Shaping a nanobody against EngB

An arginine on a target loop sits in the middle of this site, with another arginine close by and a stretch of aromatic and aliphatic side chains alongside. The target is the probable GTP-binding protein EngB from Gammaproteobacteria, and the binder is a nanobody, numbered sequentially along its chain.

Target sequence: MSQYPKAKFIQSANNSDQFVRDIGAEVCFVGRSNSGKSSAINVIVNRRQFARTSKTPGRTQLVNFFELEENKRLVDLPGYGFALVSNSKKKHWGQILTHYFENRKSLHGVFMIIDIRRGLSEYDLDMLSISKFQKIPVHILMTKSDKLKRGEAKKRLLVLKSELEKSITVQLFSSLNREGLDEARMTLDGLLREEIKQKT

Starting nanobody: QVQLVESGGGLVQAGGSLRLSCAASGSISGLEDMGWYRQAPGKERELVAAIDTFDGSTYYADSVKGRFTISRDNAKNTVYLQMNSLKPEDTAVYYCAANKSLLSENYWGQGTQVTVSS

Folding the sequences together gives this model.
């Protein structure tokens, strides 16, 4: 139901001049490297290798734009792991992120991907602060839930919900066994089709 | 504040080995990544190797992959760089780095000189 059979890659951007035209609606995906972000994207969209996995900091820091349907996009932001990349690349990544979140009018929400075993990293907290300041909705996927027993995974979900503002939504997710896939697709679809009246 | 103290640099013949150490102290709670940069004269400082402080995932620059190994002793909050099969091109000041935040600067050590003679 929430799969996107016409999904296709549009382009990569190395700077804001290369962003896709800012019309319609989009949801960006963020997460620390190795959080399972690329795997989650591929499962949600029902495509193999739709989003590329990269574990090499400083190698390629591209923003990848995918069209899910006409004027509805998924934006794969560079993973924010190993922020020890070169000073110039760290500065460049920060400028792209800042420009994107501050100026992107079609950005309707953020899917934040975290590994359930790690929980929220300091980098994730920084991203939450940016999203709150810009009043952009955040939906958290606690990935790799299959790595924990069901009771422990549910306990971690409830603890995280209790620590976050009620406006932030959270769910369990597993790319391996597809847990939470329908919920994730419904949330993504809702953000992409939601009429923007007031985001306050 | 985070303080990083490096040791283990020196002069070595090409083909030799050195082991660098970096001990972290101070407000080290919440460090996300630690690693090593190097800077040769007239060149930009470049990332050589990094390690995720939670799951131990590693990164290596292409120029050192297969020759250098980064590791961490969590109990001592110390990161090591084992450098094998050293080449004259590896000559540089090596800096330990650590990071807590996407948008703030790294914490840096003082640097330790590594010189590889041919």
């Amino acid at each position: 139901m929430s799969q996107y059979p016409k999904a296709k890659f549009i382009q990569s951007a190395n700077n804001s001049d290369q962003f896709v035209r800012d019309i319609g609606a989009e949801v960006c995906f963020v997460g620390r490297s190795n959080s399972g972000k690329s795997s989650a994207i591929n499962v949600i969209v029902n495509r193999r290798q739709f989003a590329r996995t990269s574990k090499t900091p400083g190698r390629t820091q591209l923003v990848n734009f995918f069209e899910l349907e006409e004027n509805k996009r998924l934006v794969d932001l560079p993973g924010y792991g190993f922020a020890l990349v070169s000073n110039s690349k760290k500065k460049h990544w920060g400028q792209i992120l800042t420009h994107y979140f501050e100026n992107r009018k079609s950005l309707h929400g953020v899917f934040m991907i975290i590994d359930i075993r790690r929980g929220l990293s300091e980098y994730d907290l920084d991203m939450l602060s940016i999203s709150k300041f810009q009043k952009i909705p955040v939906h958290i996927l606690m990935t790799k839930s299959d790595k924990l027993k069901r009771g422990e995974a549910k306990k971690r979900l409830l603890v995280l919900k209790s620590e976050l503002e009620k406006s932030i939504t959270v769910q369990l997710f597993s790319s391996l066994n597809r847990e939470g896939l329908d919920e994730a697709r419904m949330t993504l679809d809702g953000l992409l089709r939601e009429e923007i009246k007031q985001k306050t | 504040q985070v303080q990083l103290v490096e040791s283990g640099g020196g002069l070595v013949q090409a083909g030799g080995s050195l082991r660098l150490s970096c001990a972290a102290s101070g407000s080290i709670s919440g460090l996300e990544d630690m690693g090593w940069y190097r800077q040769a004269p007239g060149k930009e400082r470049e990332l050589v190797a990094a390690i995720d402080t939670f799951d131990g995932s590693t990164y290596y620059a292409d120029s050192v992959k297969g020759r250098f190994t980064i590791s961490r002793d969590n109990a001592k909050n110390t990161v090591y760089l084992q450098m094998n099969s050293l080449k004259p091109e590896d000559t540089a000041v090596y800096y330990c780095a650590a990071n807590k935040s996407l948008l703030s600067e790294n914490y840096w050590g003082q640097g330790t000189q590594v010189t590889v003679s041919s």

That central arginine is the target's R32, and its neighbour is R118. Each round makes substitutions in the current lead, initially the starting nanobody, and is compared with it. Every structure and effect on binding here comes from computation, not experiment.

1. Do G30N and D33E in CDR1 make this nanobody a weaker binder? Yes, it is predicted to be weaker, and both are dropped. N30 settles against the target's E122, which glycine only grazed. E33 keeps the hydrogen bond to target Y123 but loses aspartate's salt bridge with R32, perhaps because the longer chain misplaces the charge. The binder's E32 also ends up near the like charge of E122.

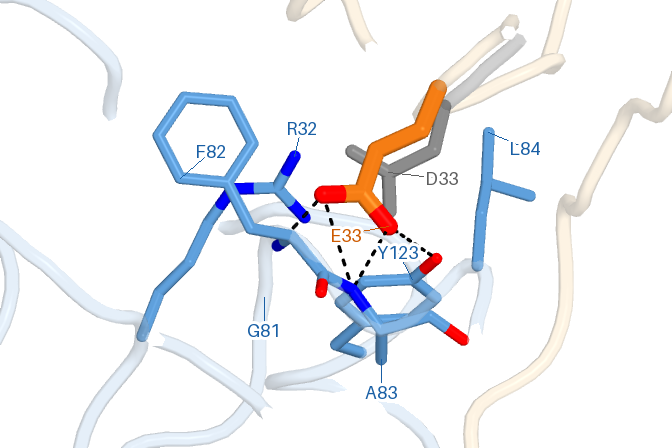
D33E near target R32, F82, A83 and Y123, with the old side chain gray, the new one orange and target residues blue. Only one of the repeated predictions is pictured each time, with dashes for its possible hydrogen bonds; the discussion ignores those that don't recur across predictions.

2. What do N99I and E105D in CDR3 do to the strength of the complex? They strengthen it in the model, and the pair becomes part of the current lead. N99 rested on target L84, while I99 touches Y123 as well, plausibly a better match for these largely nonpolar neighbours. D105, like the glutamate before it, only brushes the target. Isoleucine is the likelier contributor, though the substitutions are not separated.

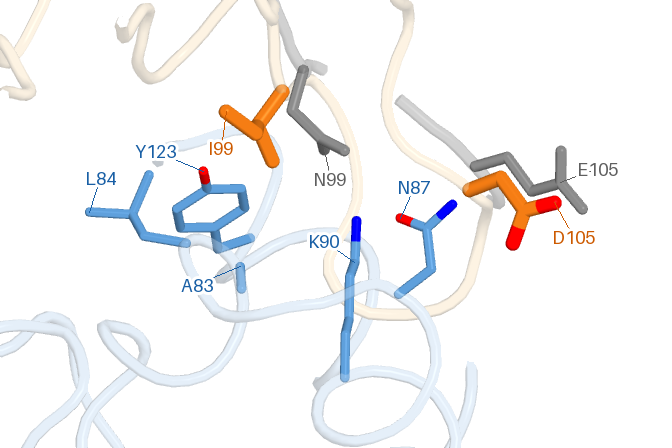
N99I and E105D with target L84, N87, K90 and Y123.

3. What's the verdict on F54W in CDR2 and S101R in CDR3? Unfavourable, with weaker predicted binding, so neither stays. Tryptophan lies against target R117 and R118, as phenylalanine did. R101 trades serine's hydrogen bond to target D126 for a salt bridge. That looks attractive, and the contacts do not explain the decline, although the added bulk may fit poorly.

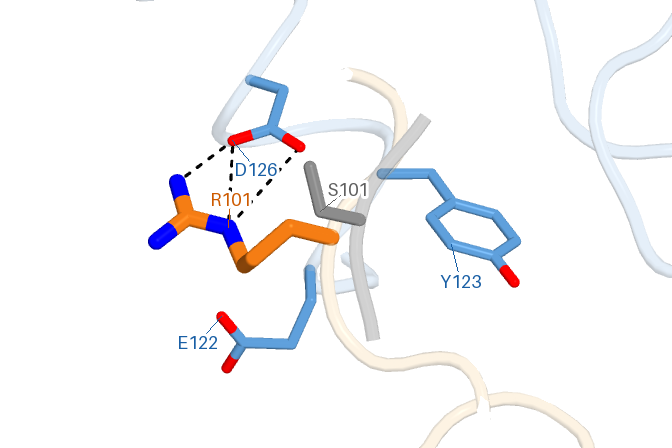
S101R with target E122, Y123 and D126.

4. Do L103F and S104Y in CDR3 weaken the binder? No, predicted binding is stronger, and both join the current lead. L103 touched target I130, whereas F103 spreads across G94, D126 and M127. A glycine leaves room on a helix surface, which may suit a flat ring. Position 104 keeps its backbone hydrogen bond to target K90, and the binder's framework L47 now meets target L84. The credit belongs to the pair.

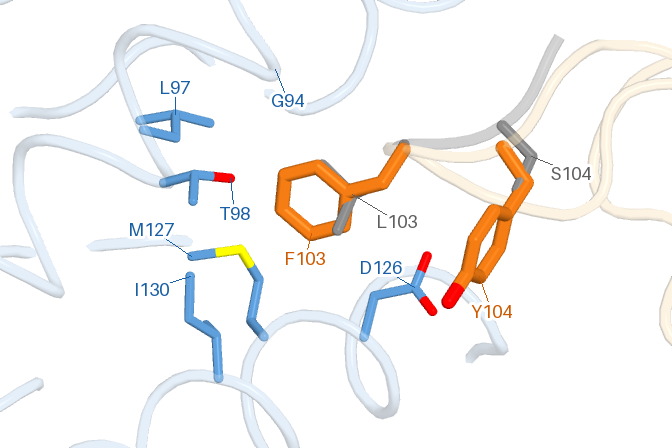
L103F and S104Y with target G94, D126, M127 and I130.

5. What do E32V in CDR1 and S101E in CDR3 do to the complex? They weaken it greatly in the prediction, leaving no reliable binding arrangement, and are discarded. The binder's E32 had formed salt bridges with target R32 and R118, which valine cannot do. S101 had hydrogen-bonded to target D126, where a glutamate would set acid against acid. Either could be responsible.

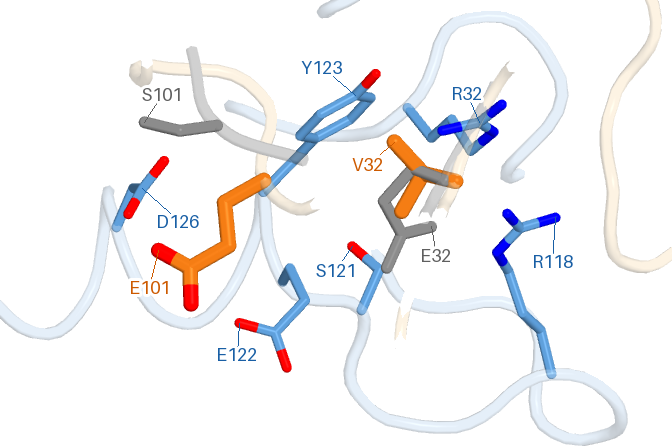
E32V and S101E laid onto the earlier design's pose, near target R32, R118, E122 and D126.

6. How do we judge D52L and F54Y in CDR2? Very unfavourably: computed binding is far weaker, and the current lead stands. D52 paired with target R32 and R118, while leucine merely leans on F82. Y54 shifts from target R117 toward R32 and S121, still touching R118, and the binder's E32 loses its bridge to R118. The likely cost is leaving the arginines short of acidic partners.

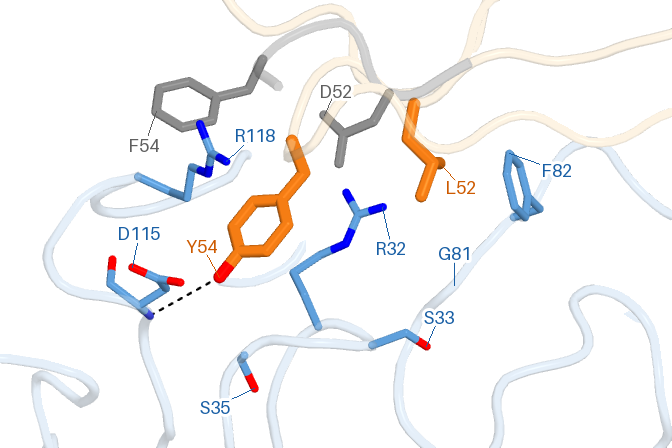
D52L and F54Y with target R32, F82, D115 and R118.

7. Is the nanobody a weaker binder with T58I in CDR2 and I99T in CDR3? Yes, far weaker by prediction, so both are set aside. Position 58 goes from no stable contact to grazing target F82. T99 keeps L84 and adds A83 and a hydrogen bond to K90 on the target, but gives up Y123. The binder's L102 also leaves target F82. The new polar contact may be poor compensation for that packing.

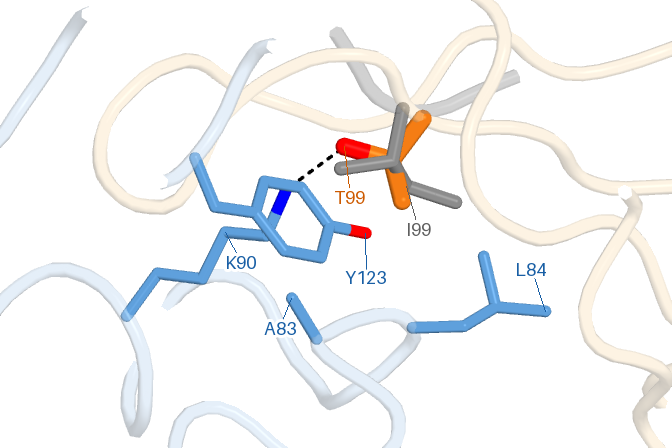
I99T with target A83, L84, K90 and Y123.

8. What do I28T and L31I in CDR1 do to the strength of the complex? They are predicted to strengthen it, and both enter the current lead. Neither position holds a lasting contact with the target before or after, and the binder's K100 loses its packing against target E122. The contacts do not explain this gain. An effect on the loop's shape is possible, but only a guess.

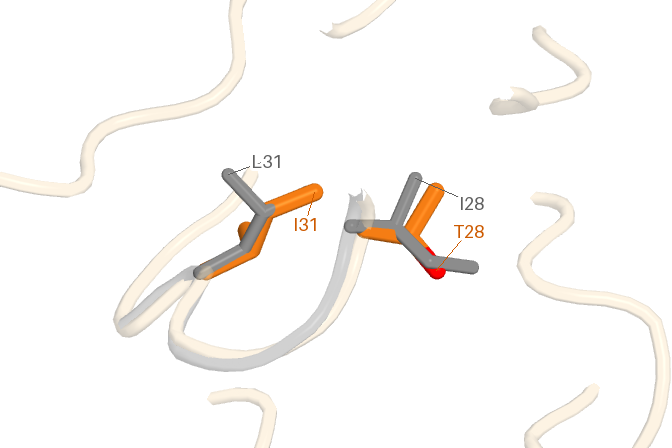
I28T and L31I, with no target residue close enough to be drawn.

9. What's the verdict on E32D in CDR1 and F54Y in CDR2? Strongly unfavourable, with much weaker modelled binding, and neither is kept. D32 retains the salt bridge to target R118, but no longer lies against S121 and E122 as the longer glutamate did. Y54 keeps phenylalanine's contacts and adds a hydrogen bond to the backbone of target R117. Glutamate's reach may matter, yet F54Y also featured in round 6, so we cannot assign the loss.

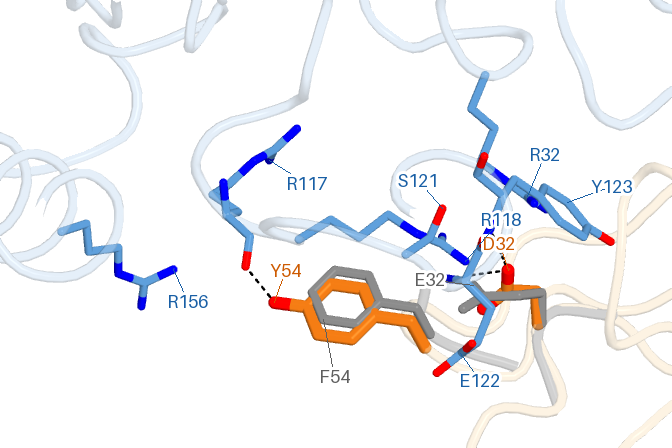
E32D and F54Y with target R117, R118, S121, E122 and Y123.

10. Do I31L and I99N, both returns to starting residues, make a weaker binder? Yes, predicted binding falls sharply, and the current lead is unchanged. Position 31 stays clear of the target. I99 sat against target Y123, whereas asparagine only skims it and its neighbours. The binder's L102 loses target F82, and F103 loses M127, suggesting that CDR3's nonpolar contacts depend on one another.

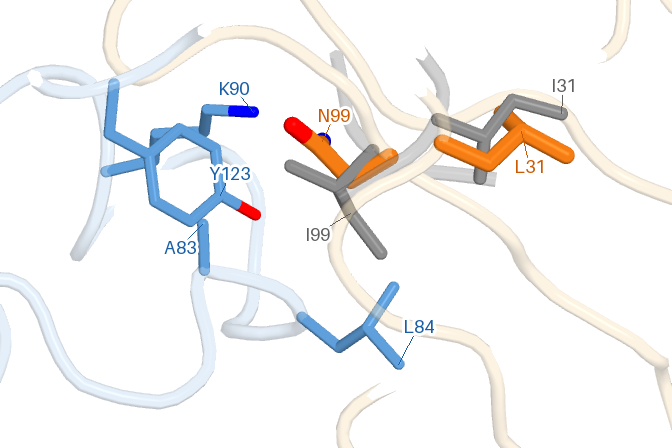
I31L and I99N with target A83, L84, K90 and Y123.

11. What happens to the complex with D33K in CDR1 and K100E in CDR3? It is predicted to be far weaker, with no dependable docking geometry, so both are dropped. D33 had a salt bridge to target R32 and a hydrogen bond to Y123, and lysine would bring a positive charge up to that arginine. K100 had only light contact with target E122, which glutamate could repel. Both reversals are plausible causes.

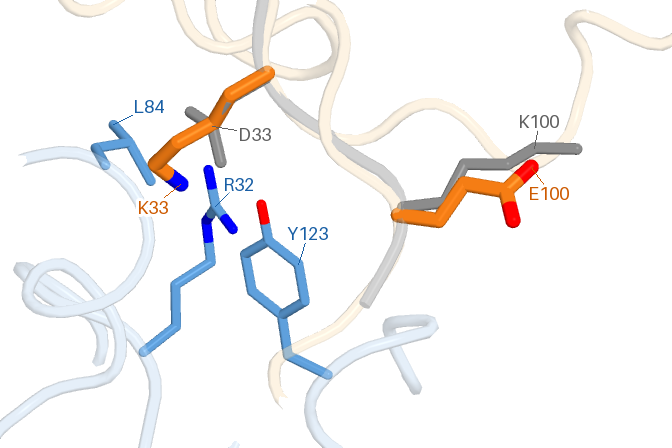
D33K and K100E laid onto the earlier design's pose, near target R32, L84 and Y123.

12. Where do we come down on I99S and Y104S in CDR3? Unfavourable: binding is expected to weaken, and neither is retained. Serine at 99 replaces packing on target Y123 with hydrogen bonds to Y123 and K90, while the binder's F103 loses target M127. Position 104 keeps its backbone bond to K90. As with threonine and asparagine, a polar side chain at 99 seems a poorer fit, though it never changes alone.

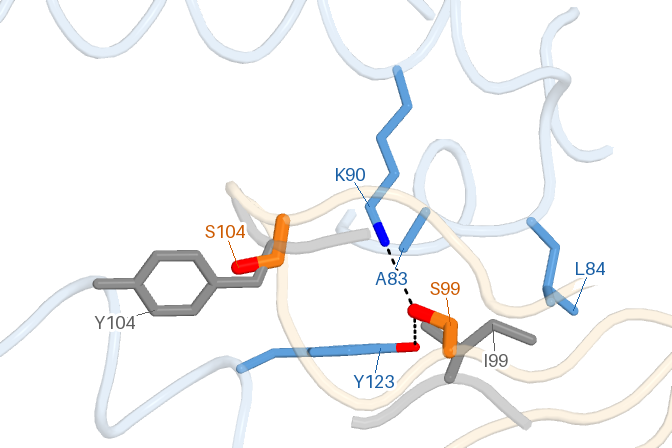
I99S and Y104S with target A83, L84, K90 and Y123.

13. Do D55I in CDR2 and S101G in CDR3 weaken binding? Yes, greatly in the model, and the current lead stays. I55 presses on target R118, which aspartate hardly reached, but removes a negative charge near it, and the binder's F54 loses target R117. G101 keeps the backbone bond to target K90 but has no hydroxyl to offer D126. It may also loosen the loop.

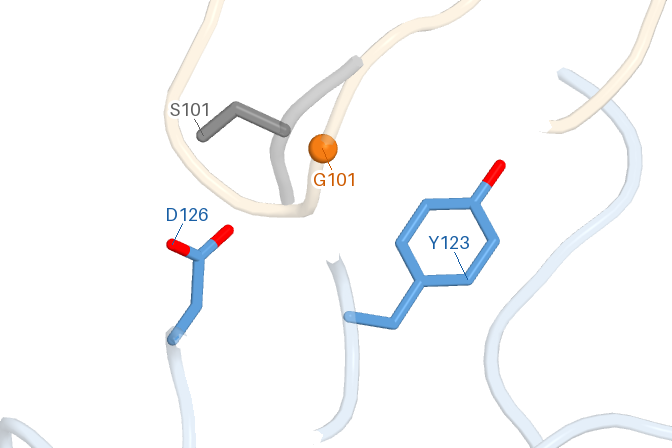
S101G with target Y123 and D126.

14. What do D52Q and Y59F in CDR2 do to the strength of the complex? They weaken it, by prediction, and are not carried forward. Q52 touches target R32 but cannot make aspartate's salt bridges to R32 and R118. F59 stays on target P57 and exchanges L84 for T56. Together with round 6, this suggests that position 52 needs its charge, since a polar amide does not preserve the pairing either.

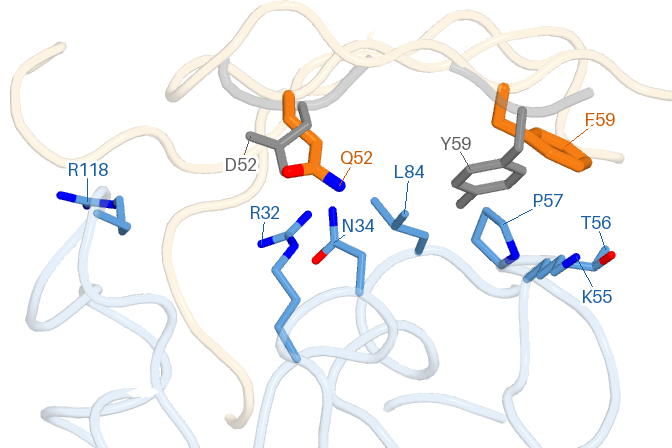
D52Q and Y59F with target R32, T56, P57, L84 and R118.

15. What's the verdict on Y59V in CDR2 and F103R in CDR3? Very unfavourable, with far weaker predicted binding, so both are discarded. V59 keeps target P57 and swaps L84 for F82. R103 gains a salt bridge to target D126 but abandons phenylalanine's contacts with G94 and M127. As in round 3, an arginine paired with D126 accompanies a decline, and here lost packing may contribute.

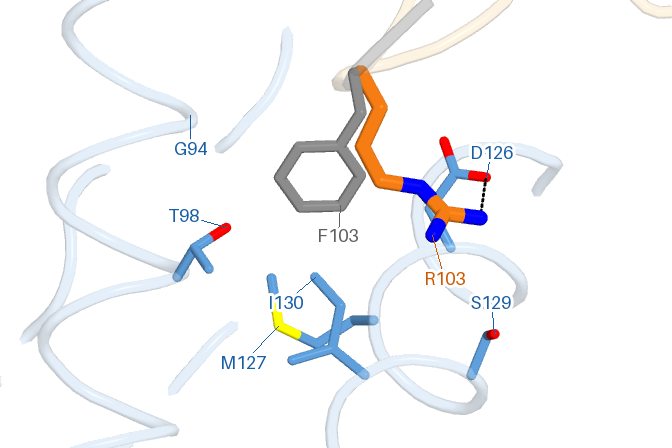
F103R with target G94, D126, M127 and I130.

The best design is the lead from round 8, carrying I28T, L31I, N99I, L103F, S104Y and E105D. It is predicted to bind far better than the starting nanobody, with a confidently modelled interface.

Final nanobody: QVQLVESGGGLVQAGGSLRLSCAASGSTSGIEDMGWYRQAPGKERELVAAIDTFDGSTYYADSVKGRFTISRDNAKNTVYLQMNSLKPEDTAVYYCAAIKSLFYDNYWGQGTQVTVSS

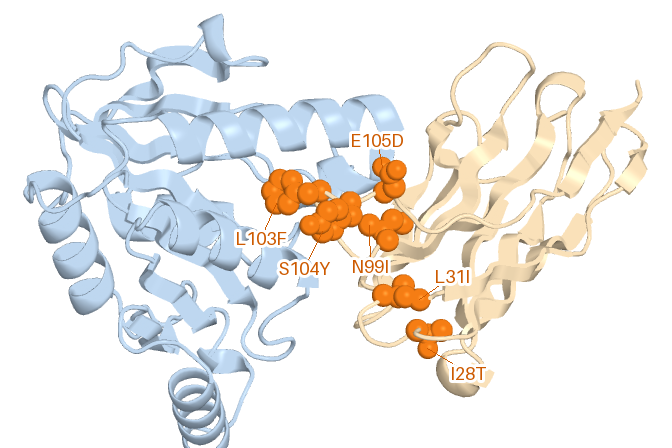
The whole final complex, target pale blue and binder pale orange, with side chains that differ from the start as orange spheres.

So what does this target want? With the caution that substitutions always came in pairs, the predictions favour acids facing its arginines: the binder's E32 at R118, D33 at R32, and D52 at both, with F54 lying against R117 and R118. In CDR3 they favour nonpolar packing, with I99 on target Y123, L102 among Y80, F82, Y123 and M127, and F103 over G94 and M127. A small hydroxyl at binder position 101 suits target D126, while the CDR3 backbone holds K90. The binder's Y37, L47 and Y59 cover target L84.

The predictions argue against neutralizing, reversing or resizing those acids, putting polar residues at 99, enlarging F54, or replacing S101 or F103 to gain a salt bridge with target D126. Here, an extra polar contact does not by itself promise stronger predicted binding.